Side-chain choices for a nanobody against NADH-quinone oxidoreductase subunit F

The target is NADH-quinone oxidoreductase subunit F from Bacteroidales, or possibly one domain of it: METKIKDITGAEITVTDLKEAVRQCRECLASPYLMPSGHTVGENHAYMLRQLLALQRRKREHGGQRP

Its binding site spans a strand, neighbouring helices and loops. The binder is a 126-residue nanobody that starts as: EVQLVESGGGLVQPGGSLRLSCAASGFTFDEGNMYWVRQAPGKGLEWVATISWSGAFIYYVDSVKGRFTISRDNAKKSLYLQMNSLRAEDTAVYYCARREDNGFDPNPSERDFDYRGQGTLVTVSS

The two are predicted to dock like this:
């Protein structure tokens, strides 16, 4: 299952495994490594994490079918 | 001794498909982000696609989005690029590449790669 999100620079990122993506973002939140944009990898992962958590919430809210 | 060996290149017509492979050895493959980059005739290196170490994050340059698929098999220490709907503009030497950090940088500059292979030539011509 593939889902798309945006990174902090507006790039479209494909997410192949939502649970693993959330775990990766949490592991990288403190990274000071600089991207060419000037943002840190940590900032980028925080930005992406907010979207991933919203998707997880939406998936749980729609897990049962409704008329 | 880090080794990255690309294969699967060839001559195809526009609209055709190729699947590139990269065999990796000499490092812990499942801890590294992997990249495909390419160099067209008379041009510098262009980043094409990125996949995180687990495969959970994937990012493509706009010109290949929807046509190319990057994947990895950590058990086989292999990286792949499925290229569909090939165009003349895709003609290039394709390299697999790696970096030693564990952070995901979806669009790294070419100077950020620690290693790349010798490349495999893809020619798209009518």

Numbering is sequential along each chain. All structures and binding effects here come from computation, not measurement.

Is A56H/D105L predicted to be tolerated without loss of affinity?

Result: No, predicted affinity falls below that of the starting design, which remains the current lead. In the binder's CDR2, Ala56 pairs its backbone with target Thr16 and rests against target Glu20 and Ala21, while Asp105 in CDR3 only grazes a target loop. Histidine may be too bulky here, but the mutant cannot be placed reliably and neither mutation is isolated.

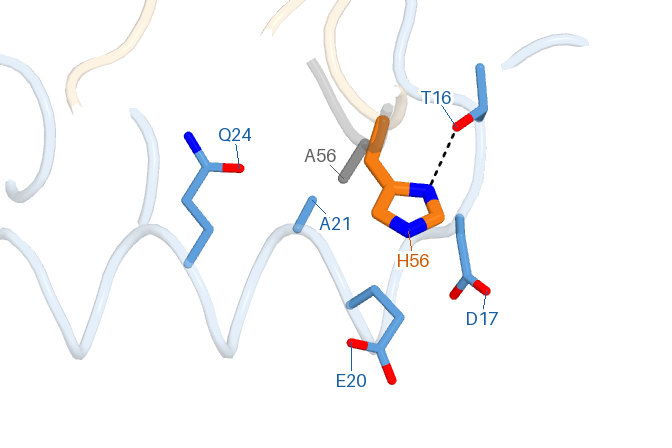
A56H near target Thr16, Glu20 and Ala21, with the old side chain gray, the new one orange and target residues blue. The close-ups each come from a single predicted structure, whose polar contacts are dashed; the discussion ignores those that don't recur across predictions.

Assuming S52T/S54D/F104L were built, would it be expected to beat the current lead?

Result: Probably not; it would fall short. Binder Ser52 hydrogen-bonds to target Gln24, while Ser54 and Phe104 touch the target lightly. The mutant has no dependable modelled position. Aspartate may be repelled by nearby target Glu20, though any of the mutations could be responsible.

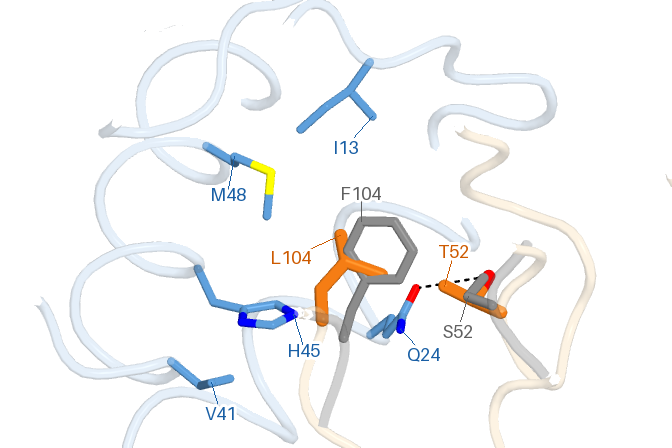
F104L and S52T near target Ile13, Gln24 and His45.

True or false: Y59P changes predicted binding very little.

Result: False; predicted binding deteriorates. Binder Tyr59 lies along target Ala11, Glu12 and Ile13. Proline removes the aromatic ring and may distort the adjacent backbone pairing between binder Ile58 and target Thr14, though the mutant's placement is uncertain.

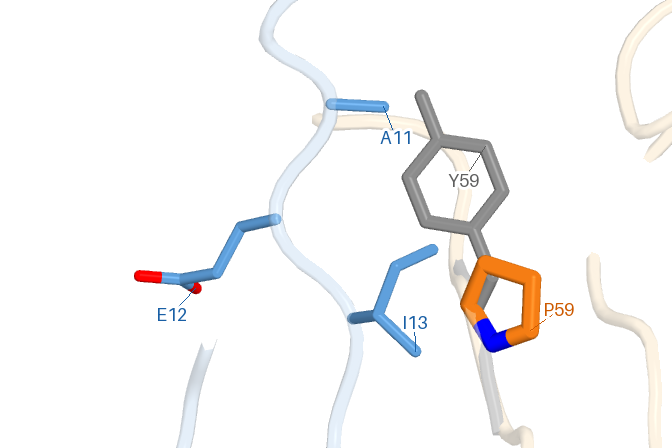
Y59P overlaid on the earlier complex, beside target Ala11, Glu12 and Ile13.

What is the expected binding outcome of D105E/D112E?

Result: Probably much improved binding, and this mutant becomes the current lead. Binder Glu105 settles against target Pro36, which the shorter aspartate only brushes, while Glu112 makes no lasting contact. Elsewhere, binder Trp53 gains contact with target Cys28, and binder Tyr59 hydrogen-bonds to target Asp7. Extra reach at 105 plausibly helps, but the two mutations are not separated.

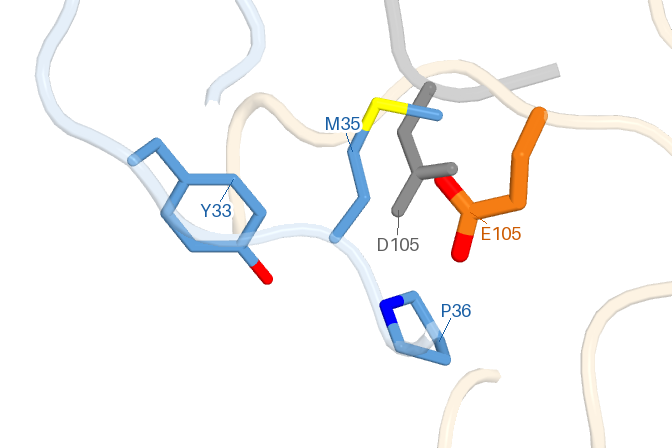
D105E beside target Tyr33, Met35 and Pro36.

Quick check on S52G/D101Y/N102V: gain, loss, or wash?

Result: A predicted loss, so the lead stands. Binder Ser52 and Asp101 hydrogen-bond to target Gln24 and Tyr33 respectively, and neither replacement keeps a contact. Binder Val102 only skims target Val41, and binder Tyr59 releases target Asp7. The missing hydrogen bonds seem to outweigh new contacts from binder Phe104 and Pro106.

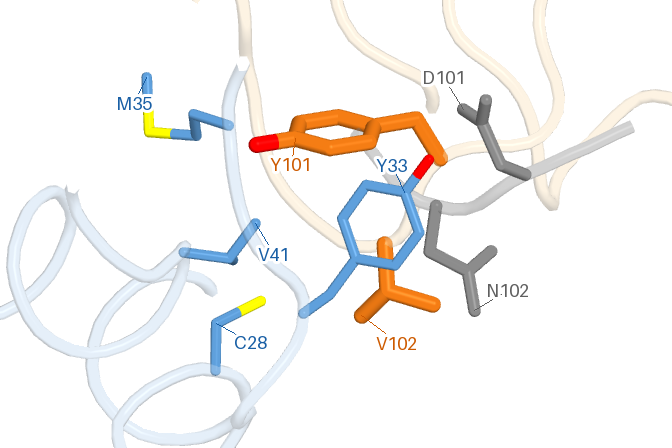
D101Y and N102V near target Tyr33 and Val41.

Is F57S/G103S tolerated without loss of modelled affinity?

Result: No, modelled affinity drops sharply, and no convincing complex emerges. Binder Phe57 fills a largely hydrophobic pocket formed by target Ile13, Val15, Ala21, Gln24, Cys25, Met48 and Leu52, whereas Gly103 hardly meets the target. A small, polar serine probably leaves that pocket empty.

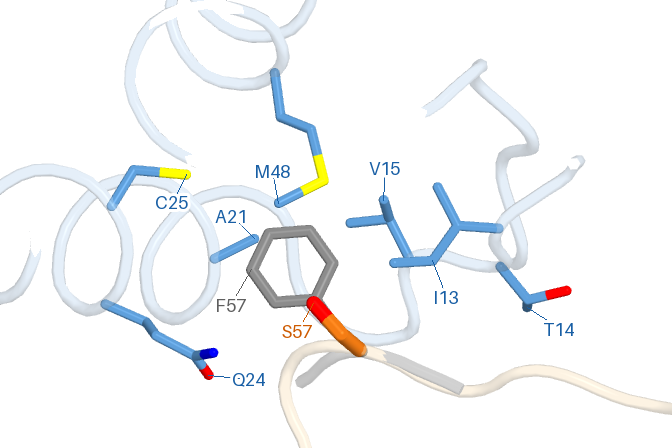
F57S overlaid on the earlier complex, among target Ile13, Val15 and Met48.

If F57V were built, would it be predicted to outbind the current lead?

Result: Probably not; it would fall far short, with no reliable placement. This single mutation isolates binder Phe57. Valine is also hydrophobic, so the pocket apparently needs the ring's reach and shape too.

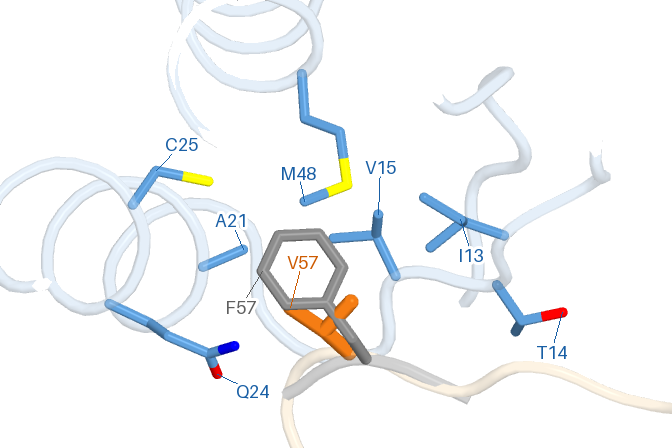
F57V among target Ile13, Ala21 and Cys25.

True or false: F57I/Y59E/P106N leaves computed binding about the same.

Result: False; computed binding deteriorates badly, and the mutant's position is unresolved. Isoleucine probably underfills the pocket, while glutamate replaces binder Tyr59's hydrogen bond to target Asp7 with a potentially repulsive charge. Binder Pro106 has only glancing contacts to lose.

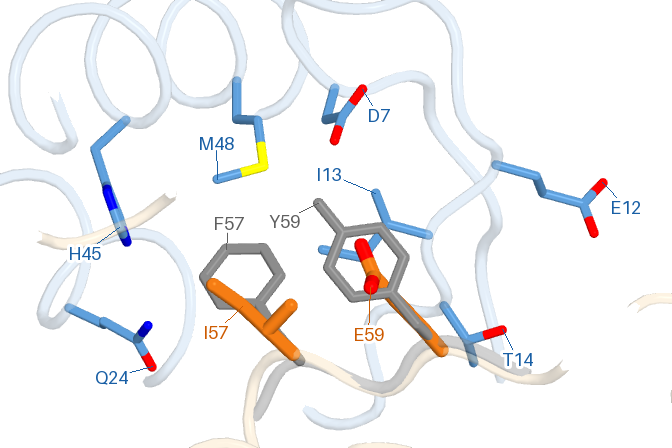
F57I and Y59E overlaid on the earlier complex, near target Asp7, Glu12 and Ile13.

What binding outcome is expected from W53Y?

Result: Probably improved binding, making this the current lead. Binder Trp53 leans on target Gln24 and Cys28. Tyrosine keeps the Gln24 contact and adds a hydrogen bond to target Glu27. A ring tipped with a hydroxyl seems well suited to this polar helix face.

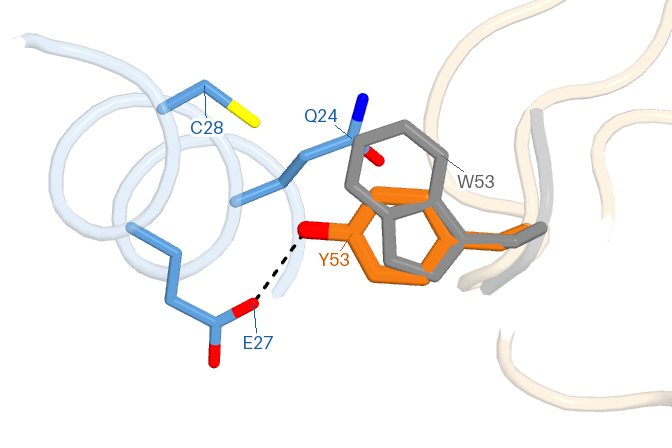
W53Y beside target Gln24, Glu27 and Cys28.

Y53N/R99V/F104Y: gain, loss, or wash?

Result: A large predicted loss. Binder Asn53 loses the bond to target Glu27 and scarcely reaches Gln24, probably because it is too short. Binder Val99 gives up a faint contact with target Tyr33. Binder Tyr104 now rests on target Gln24 and Cys28 instead of Ile13, and binder Phe57 loses target Met48.

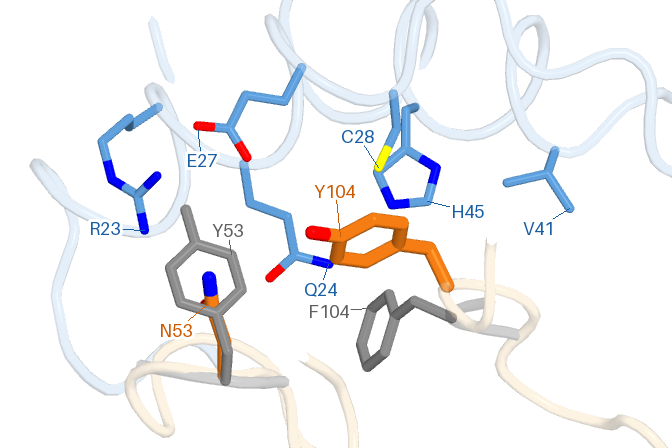
F104Y and Y53N near target Gln24, Glu27 and Cys28, with the earlier binder superimposed.

Is F57P/Y59F expected to be tolerated with affinity intact?

Result: No, expected affinity falls steeply, and the mutant finds no clear position. Proline removes the pocket-filling ring, and phenylalanine lacks the hydroxyl that binder Tyr59 can offer target Asp7. Both may contribute.

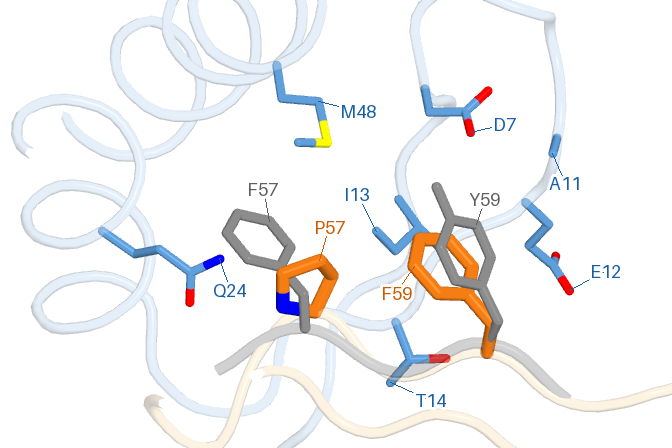
F57P and Y59F overlaid on the earlier complex, near target Asp7, Ile13 and Met48.

Assuming F57L/N102R were built, would its predicted binding beat the current lead's?

Result: Probably not; it would fall short. Binder Leu57 holds only target Ile13 and Ala21 in the pocket, and binder Tyr59 loses target Asp7. Binder position 102, previously unengaged, gains a salt bridge to target Glu27, which apparently cannot compensate.

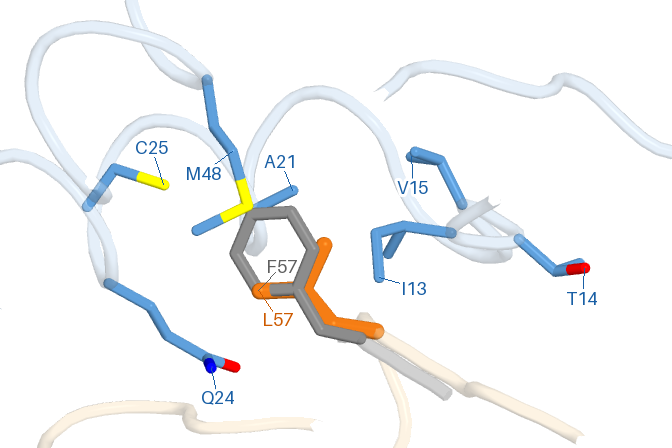
F57L among target Ile13, Ala21 and Met48.

True or false: D30S/D101R/E112D makes little difference to modelled binding.

Result: False; modelled binding improves, and this becomes the current lead. Binder position 101 trades a hydrogen bond to target Tyr33 for a salt bridge to target Glu27. Binder Glu100 takes over at Tyr33, and binder Asn102 gains a backbone hydrogen bond to target Ser31. Binder positions 30 and 112 have no stable contacts before or after, so the charge reversal is the likeliest cause, though it is not tested alone.

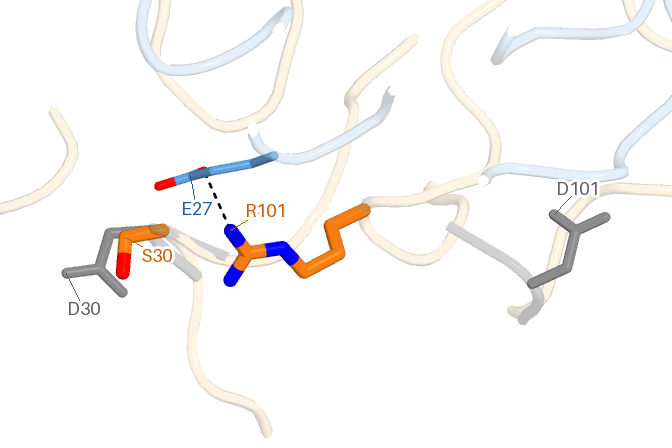
D101R and D30S with target Glu27, the earlier binder superimposed.

What is the expected effect of G103T/P106S?

Result: Probably greatly diminished binding. Binder Thr103 gains contact with target Val41, and position 106 stays marginal, but hydrogen bonds vanish between binder Glu100 and target Tyr33 and between binder Tyr59 and target Asn44. Glycine and proline have unusual backbone preferences, so replacing them may reshape CDR3.

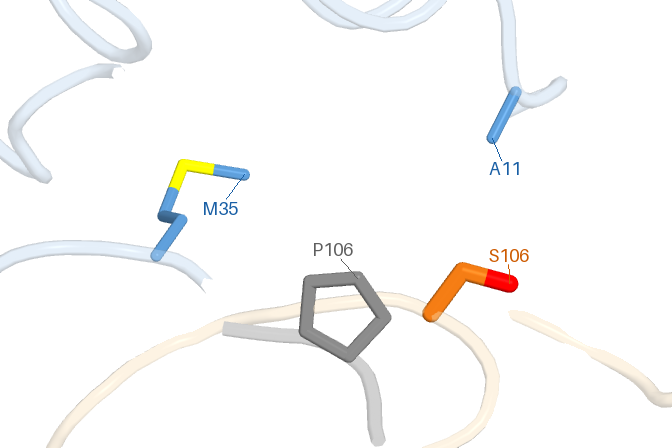
P106S near target Ala11 and Met35.

Quick check on F57I/R101K/P106D: gain, loss, or wash?

Result: A heavy predicted loss. Binder Lys101 preserves the salt bridge, but Ile57 misses target Val15, Cys25 and Leu52, and binder Asp106 sits close to target Asp7. Poorer pocket filling and charge repulsion are both plausible causes.

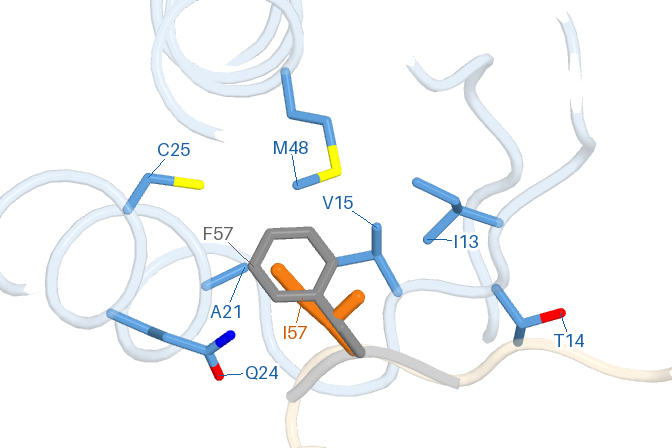
F57I among target Ile13, Ala21, Gln24 and Met48.

Is A56I/F57I/R101K tolerated without loss of computed affinity?

Result: No, computed affinity is far lower, with no trustworthy complex to inspect. Lysine retains the positive charge, but isoleucine may be too large for binder Ala56's place against target Glu20 and Ala21, and too small to replace binder Phe57.

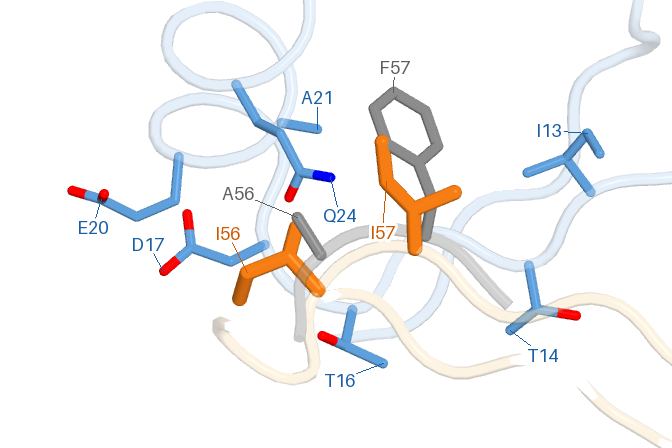
F57I and A56I near target Ile13, Thr16, Glu20 and Ala21.

If A56E/E105Y were built, would it be expected to bind better than the current lead?

Result: Probably not; it would fall far short. Glutamate at binder position 56 would bring bulk and like charge toward target Glu20, while tyrosine could disturb binder Glu105's contact with target Met35. The mutant's placement is too uncertain to confirm either idea.

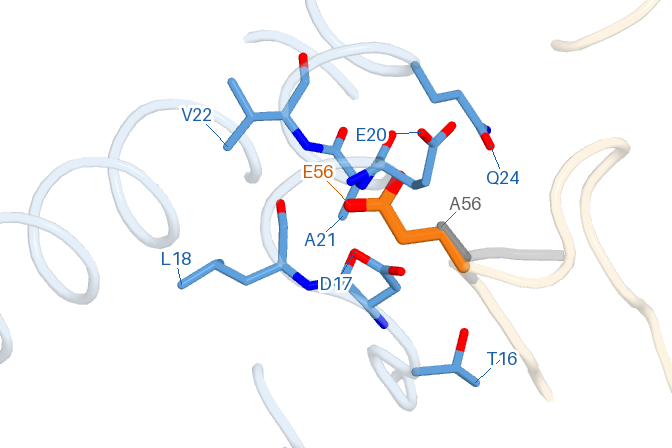
A56E overlaid on the earlier complex, near target Thr16, Asp17 and Glu20.

The best design is D30S/W53Y/D101R/D105E, with position 112 back at aspartate. It is predicted to bind far better than the start, through a confidently modelled interface: EVQLVESGGGLVQPGGSLRLSCAASGFTFSEGNMYWVRQAPGKGLEWVATISYSGAFIYYVDSVKGRFTISRDNAKKSLYLQMNSLRAEDTAVYYCARRERNGFEPNPSERDFDYRGQGTLVTVSS

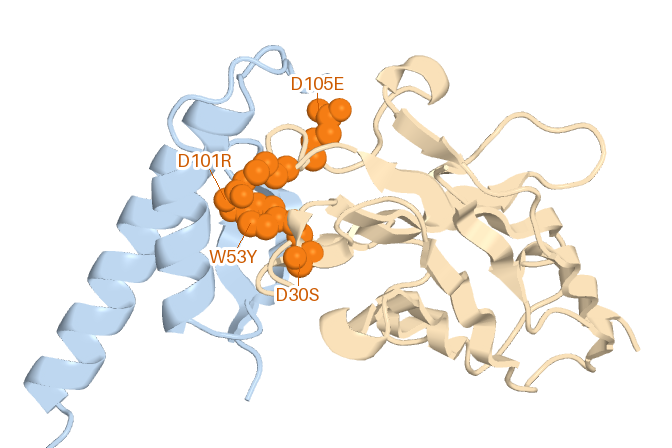
The final complex, with the target pale blue, the binder pale orange and side chains that differ from the start as orange spheres.

The predictions favor a binder anchored by CDR2, with the backbones of Ala56 and Ile58 paired to target Thr16 and Thr14, and Phe57 filling the hydrophobic pocket. Around this anchor they favor hydroxyl groups: binder Ser52 and Ser54 for target Gln24, binder Tyr53 for target Glu27, and binder Tyr59 for target Asp7 and Asn44. In CDR3 they favor Arg101 facing target Glu27, Glu100 at target Tyr33, Phe104 against target Ile13 and His45, and Glu105 against target Met35.

The clearest thing to avoid in the binder is a smaller side chain at 57, and proline at 59 is also disfavored. Evidence from combined mutations further argues against bulk at 56, replacing Gly103 and Pro106, and adding negative charge near target Asp7 or Glu20.